The binder covers a patch where two loops of the target lie beside the end of its last helix, presenting nonpolar side chains, lysines and exposed backbone. The target is a Bet v I/Major latex protein domain-containing protein from fabids.

Target sequence: MSLKGKVGTEIEIKSPPEKYYNIFKSQAYHVPNAAPNHIQGVDVHEGDWETHGSIKIWKYTAEGESGVFKEKVELDDANRSVTLVGIEGDVMKDYKTFKPIYQVVPKGIGSLAKLSIEYEKLREDVPAPNKYVTLMVNITKDLDAHIMKA

Starting minibinder, 92 residues: SEKEKLKKLFEEVKEALREWAIKIGVSEEEIEETMEVIDEASDLQLESFEEKGDYERTKKVYLEYVAYIVEYFAEKFGLDVDEAIKEVLGNQ

In silico complex, binder last:
């Protein structure tokens, strides 16, 4: 039917909301260290680690297959939300737009991670990107453990 | 040993937090949930110490997390955060 969509899930984590948000906001270099089975590298292509609109390149493994994703980051401090606006990469072979969203809100002592992807498919036979939502969940679980130790 | 010192510290702080939470009126259910969260945090910190061996860093990370929990409850109950932290962690 429609080529545009949004998929996502929510996961409870133990980390304080600000510590989780700050990883994606300004400390993405921690992600390969925290979740090496899922993210093998993150590099700044333009800008820096902390600036809205900076461009980063991610090397990831999803369901046993490696890929590269180049994104321009959008920061929304008020909502503790980070959007990775896809520019180039393996997913762009199937998606015209691809925007993973990492958002966190307080929940009791811990947090609720709200993970979603806004997308537009290039073709009707492209599946919804649930594979990549699962990747985001696995990254988040590993980040939560990392933050709680660190 | 430093590991034994950490275990003793974690137990002392857990009990201080529990007693303080009871005193200020936190529900039994929320206290139980908080004690489970603290036990999990303690286990992670002992694991981190086994891996890295840095006593002062491990202690600092743990105490900062407990201070976060104290702040959460102090704000929820309209208490002074700095005084609450001193009450629970002032011996550490």
């Amino acid at each position: 039917m429609s080529l545009k969509g949004k998929v996502g899930t929510e996961i409870e984590i133990k980390s304080p909301p600000e510590k989780y948000y700050n990883i994606f906001k300004s400390q993405a270099y921690h992600v390969p260290n925290a979740a090496p089975n899922h993210i093998q590298g993150v590099d700044v292509h333009e800008g820096d680690w902390e600036t809205h609109g900076s461009i980063k390149i991610w090397k990831y493994t999803a369901e046993g297959e490696s890929g590269v994703f180049k994104e321009k980051v959008e920061l929304d401090d008020a909502n503790r939300s980070v959007t990775l606006v896809g520019i180039e990469g393996d997913v762009m072979k199937d998606y015209k737009t691809f925007k993973p969203i990492y958002q966190v809100v307080p929940k009791g002592i811990g947090s609720l991670a709200k993970l979603s992807i806004e997308y537009e498919k290039l073709r009707e036979d492209v599946p919804a990107p649930n594979k990549y939502v699962t990747l985001m969940v696995n990254i988040t679980k590993d980040l939560d453990a990392h933050i709680m130790k660190a | 040993s430093e590991k034994e010192k950490l275990k003793k510290l974690f137990e002392e702080v857990k009990e201080a937090l529990r007693e303080w939470a009871i005193k200020i009126g936190v529900s039994e259910e929320e206290i139980e949930e908080t004690m489970e969260v603290i036990d999990e945090a303690s286990d992670l910190q002992l694991e981190s110490f086994e891996e890295k061996g840095d006593y002062e860093r491990t202690k600092k990370v743990y105490l900062e997390y407990v201070a976060y929990i104290v702040e959460y409850f102090a704000e929820k109950f309209g208490l002074d955060v700095d005084e609450a932290i001193k009450e629970v962690l002032g011996n550490q």

All structures and binding changes here come from computation, not measurement. Each mutant is compared with the working design, the best variant up to that point.

## Mutant 1: Q45L

With Q45L, in binder helix 2, predicted affinity is far lower. Gln45 hydrogen-bonds to the backbone of target Met148 and Lys149, whereas leucine can only rest against Lys149. Binder Glu47 and Glu51 also lose their salt bridges to that lysine, suggesting that the glutamine holds the target's tail in position.

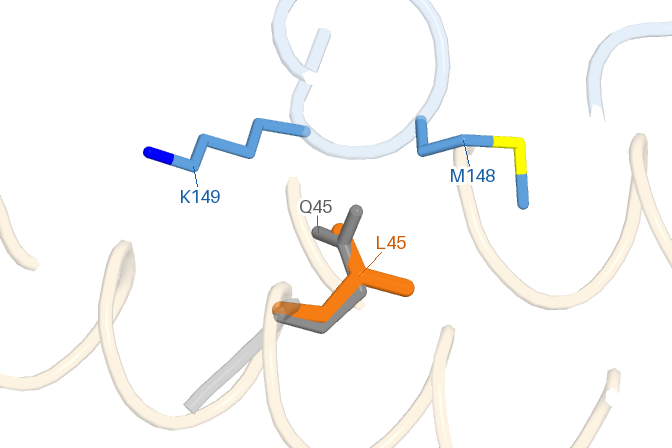
The Q45L swap beside target Met148 and Lys149, with the old side chain gray, the new one orange and target residues blue. Dashes in these pictures mark polar contacts in a single prediction; the description keeps to bonds found in a majority of the models.

## Mutant 2: E47D

E47D, in helix 2, is predicted to be tolerated, scoring about the same. Glu47 lies against target Lys149 and forms a salt bridge with it, while the shorter aspartate makes no lasting contact. Binder Glu51 may be partner enough for the lysine. The working design keeps Glu47.

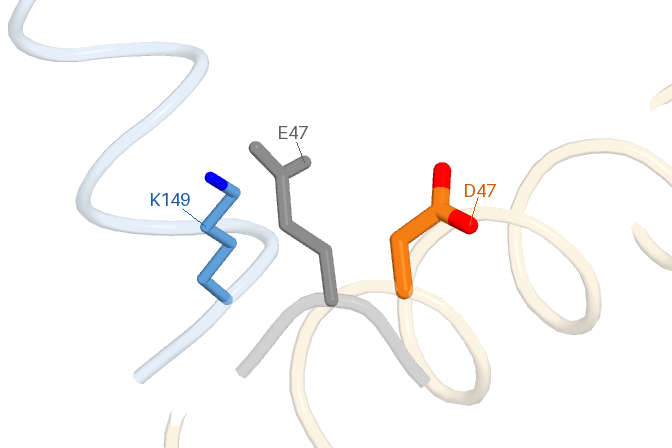
E47D beside target Lys149.

## Mutant 3: S48D

Computed binding goes down with S48D, in helix 2. Ser48 only grazes target Lys149. Aspartate sits against it, but binder Glu47 loses its packing there and Glu51 its salt bridge. A third acid may simply compete for the same lysine.

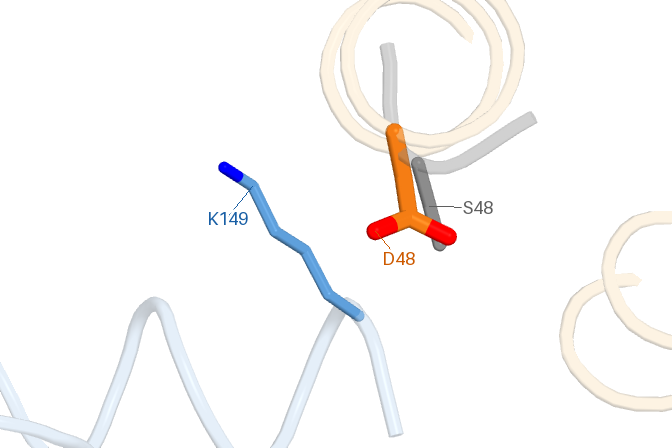
S48D next to target Lys149.

## Mutant 4: V61F and Y68D

The helix 3 pair V61F and Y68D is far inferior by the score. Phenylalanine keeps valine's contact with target Ala150 and adds Lys19, Ile147 and Met148. Aspartate, however, only brushes target Pro16, where Tyr68 covers Pro16 and Ile109 and hydrogen-bonds to the Ile109 backbone. Losing the tyrosine plausibly outweighs any gain, though the swaps are not separated.

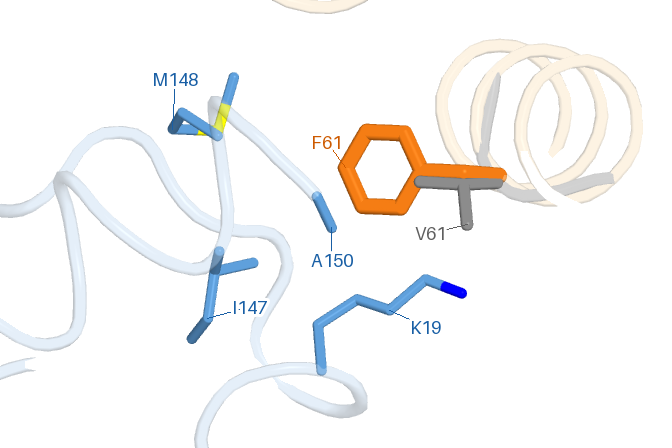
V61F, with the old binder laid onto the new pose, among target Lys19, Ile147, Met148 and Ala150.

## Mutant 5: A21L and L79V

With A21L in helix 1 and L79V in a loop, predicted affinity increases. Neither position has a consistent target contact before or after, so the contacts do not explain the gain, and neither swap can be credited alone. Both enter the working design.

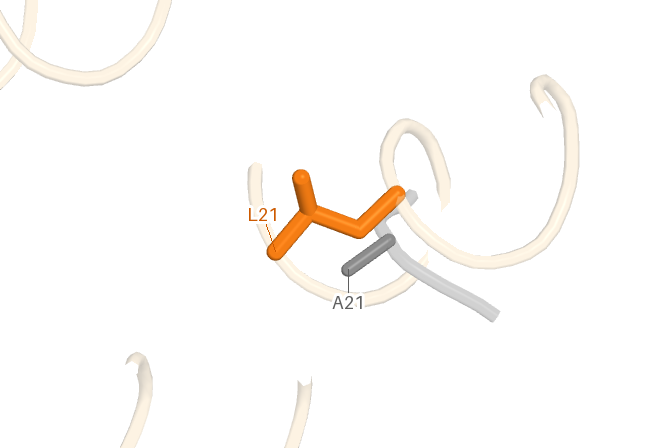
A21L, with no target residue near enough to draw.

## Mutant 6: Y65L

Y65L, in helix 3, is predicted to be damaging. Tyr65 leans on target Met148, and leucine touches both Met148 and Pro16. The extra partner does not account for the decline, but the broad ring may fill this space better. Tyr65 stays.

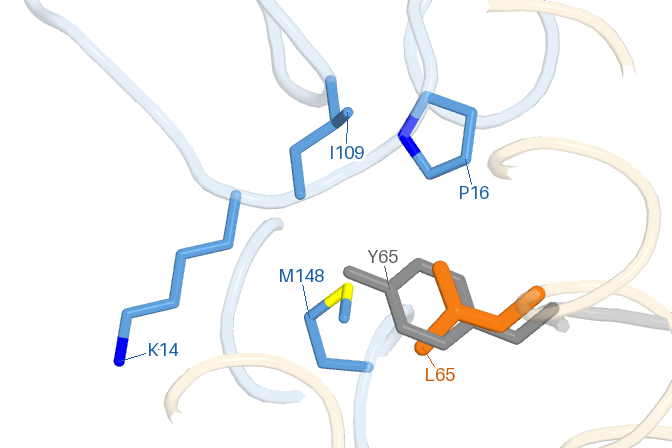
Y65L among target Lys14, Pro16, Ile109 and Met148.

## Mutant 7: V61Y

Computed binding goes up with V61Y. Tyrosine retains valine's contact with target Ala150 and reaches the backbone of target Ile147 with a hydrogen bond. Binder Gln45 shifts a backbone bond from target Lys149 to Ala150, and binder Ser48 now touches Ala150 and bonds to its backbone too. A longer side chain with a polar tip seems to suit this helix end, and the swap is kept.

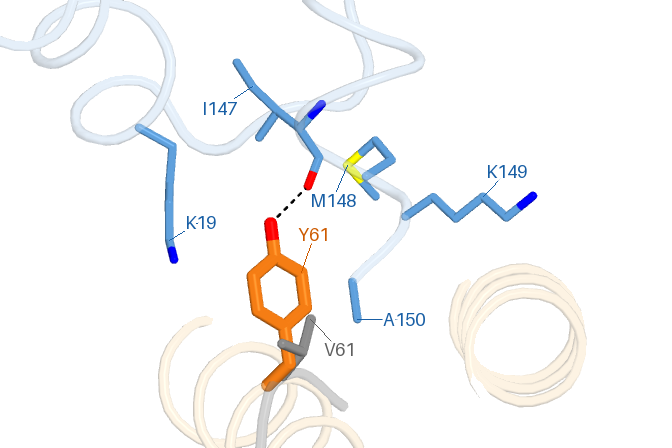
V61Y with target Lys19 and Ile147 through Ala150.

## Mutant 8: L44E and K52I

Combining L44E and K52I in helix 2 makes predicted affinity much lower. Binder position 44 trades nonpolar contact with target Met148 for a salt bridge to target Lys14. Isoleucine cannot replace the hydrogen bond from binder Lys52 to the target's Ala150 backbone, and binder Glu47, Ser48 and Tyr65 lose packing as well. Either swap could be responsible, and the new bridge apparently fails to compensate.

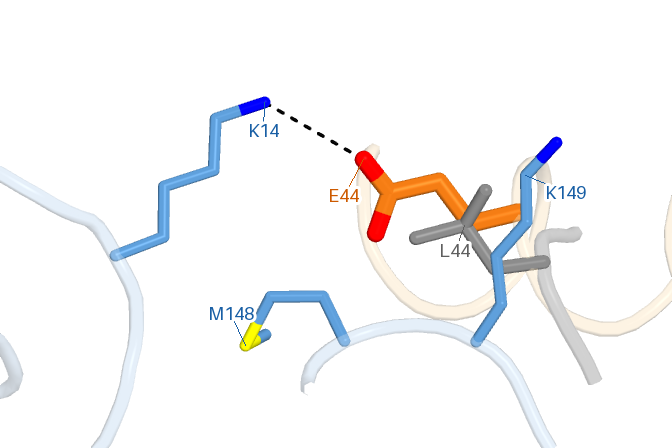
L44E near target Lys14, Met148 and Lys149.

## Mutant 9: Q45L

When Q45L is made in the working design that carries Tyr61, computed binding goes down sharply. Glutamine's bonds to the backbone of target Met148 and Ala150 give way to glancing contacts. As in mutant 1, the likely cause is that leucine lacks the amide needed to pair with exposed backbone.

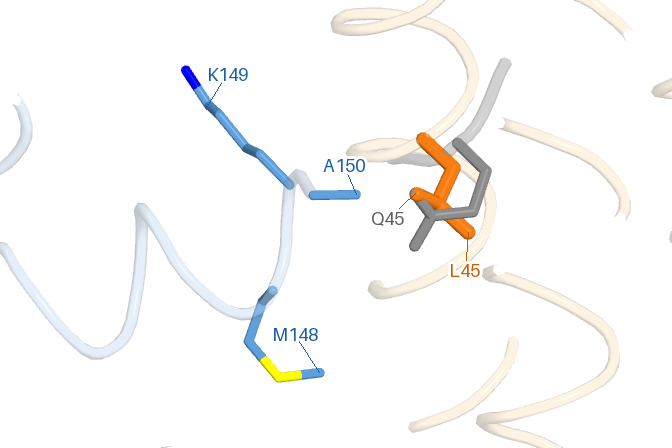
Q45L alongside target Met148, Lys149 and Ala150.

## Mutant 10: S48F and F73H

Together, S48F in helix 2 and F73H in helix 3 are predicted to be very damaging. Phe48 still touches target Ala150 but gives up serine's backbone bond there and its contact with target Lys149. Binder Lys52 also loses its bond to Ala150. His73 settles against target Ile109, which Phe73 only skims in this model. Crowding at the target's tail is a plausible cause, though the histidine may contribute.

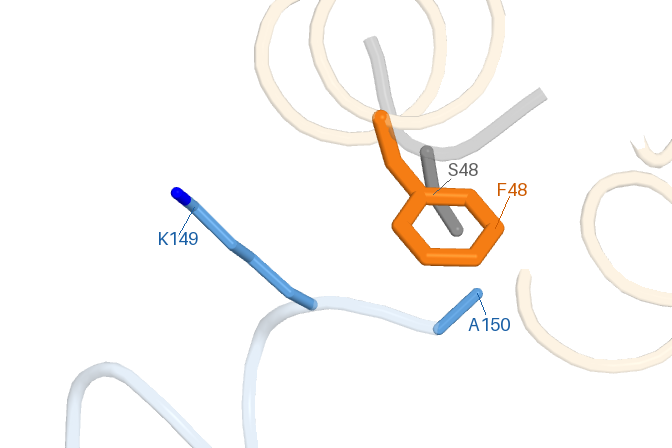
S48F beside target Lys149 and Ala150.

## Mutant 11: E51R

Predicted affinity decreases with the helix 2 swap E51R. Glu51 forms a salt bridge with target Lys149, while arginine finds no stable partner. Binder Glu47 loses its bridge too, and Gln45 its bond to target Ala150. Reversing the charge probably pushes the lysine away from this acidic stretch.

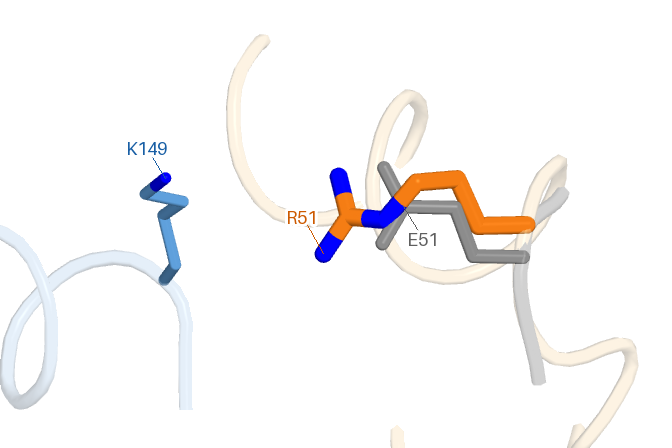
E51R near target Lys149.

## Mutant 12: Y68E

The Y68E mutant is far inferior by the score. Tyr68 spans target Pro16, Pro17 and Ile109 and bonds to the Ile109 backbone, whereas glutamate makes only faint contact with target Pro16 and Lys19. A charged group appears to be a poor substitute for a ring on this nonpolar surface.

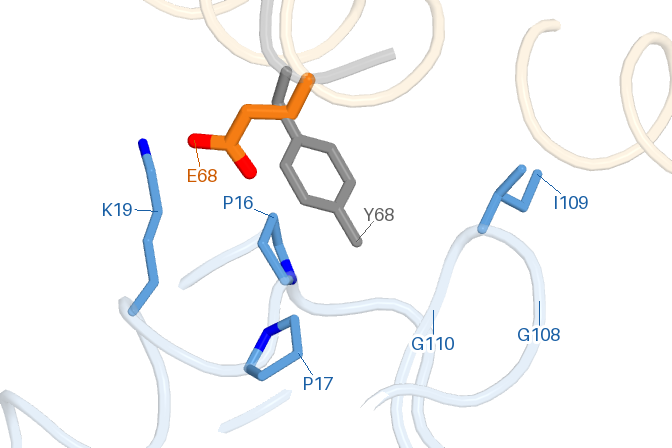
Y68E with target Pro16, Pro17, Lys19 and Gly108 through Gly110.

## Mutant 13: T58V

T58V, in helix 3, is predicted to be advantageous. Thr58 has no regular target contact, and valine just reaches target Ala150, while binder Lys52 and Arg57 lose contacts with that residue. These changes do not explain the gain, although replacing a hydroxyl with a methyl may improve local packing. Val58 joins the working design.

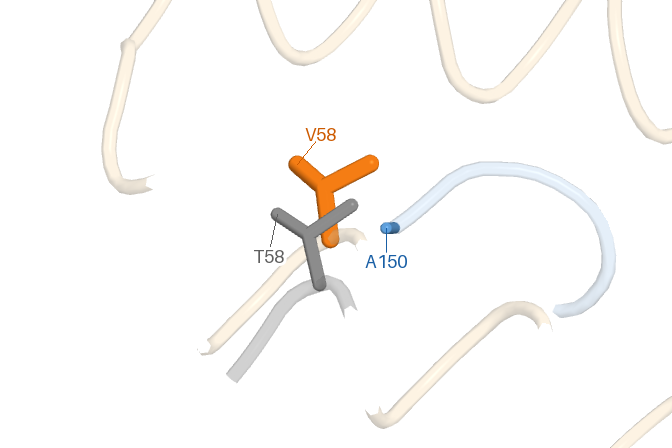
T58V near target Ala150.

## Mutant 14: S48M and F73I

With S48M and F73I, predicted affinity decreases steeply. Methionine keeps serine's contact with target Lys149 but loses both the packing and the backbone bond at Ala150. Isoleucine loses phenylalanine's contact with target Ile109, and both salt bridges to Lys149 disappear. Bulk at binder position 48 may again disturb the tail, but its share cannot be isolated.

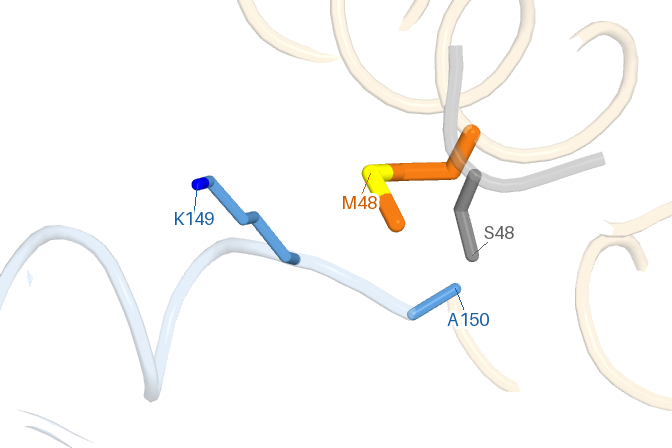
S48M next to target Lys149 and Ala150.

## Mutant 15: Y68E

Made in the working design that includes Val58, Y68E leaves predicted affinity far lower. Glutamate rests on target Pro16 but lacks tyrosine's contacts with Pro17 and Ile109, including the backbone bond. Touching one proline seems insufficient to replace a ring that links both loops.

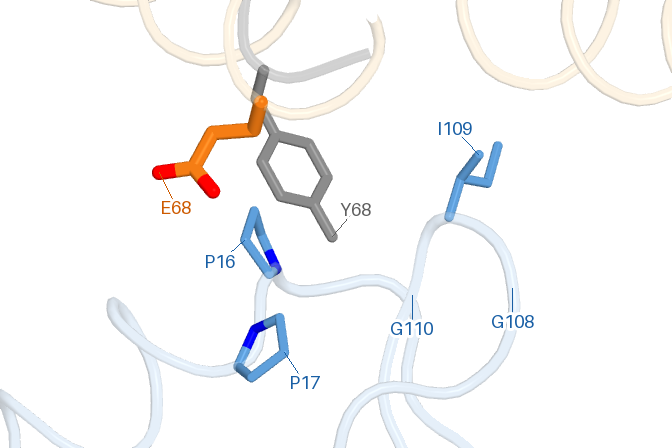
Y68E with target Pro16, Pro17 and Gly108 through Gly110.

## The resulting design

The best design overall is mutant 13, which carries A21L, T58V, V61Y and L79V. It is far superior to the start by the score, and its interface is modelled with confidence.

Final sequence: SEKEKLKKLFEEVKEALREWLIKIGVSEEEIEETMEVIDEASDLQLESFEEKGDYERVKKYYLEYVAYIVEYFAEKFGVDVDEAIKEVLGNQ

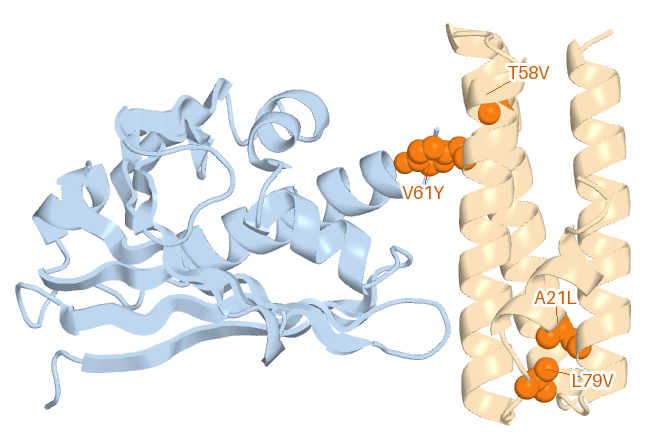
The whole final complex, with the target pale blue, the binder pale orange and side chains that differ from the start as orange spheres.

## What this target wants

At the target's tail, the predictions favor side chains that hydrogen-bond to exposed backbone: binder Gln45 to Met148 and Ala150, a small Ser48 to Ala150, and Tyr61 to Ile147. Binder Leu44 and Tyr65 add nonpolar cover for target Met148. Acids meet the lysines, with binder Glu40 at target Lys14, and Glu47 and Glu51 at target Lys149. Position 47 also accepts aspartate.

Over the target's loops, the predictions favor an aromatic Tyr68 on the binder, spanning target Pro16, Pro17 and Ile109, with binder Ile69, Tyr72 and Phe73 gathered around that isoleucine. Outside the main contacts, they favor binder Val58 and the pair Leu21 and Val79.

They disfavor leucine at binder position 45 or 65, an acid at 48 or 68, and arginine at 51. Bulky residues at 48, replacements for Phe73, and L44E with K52I also look unfavorable, though that evidence comes only from paired swaps.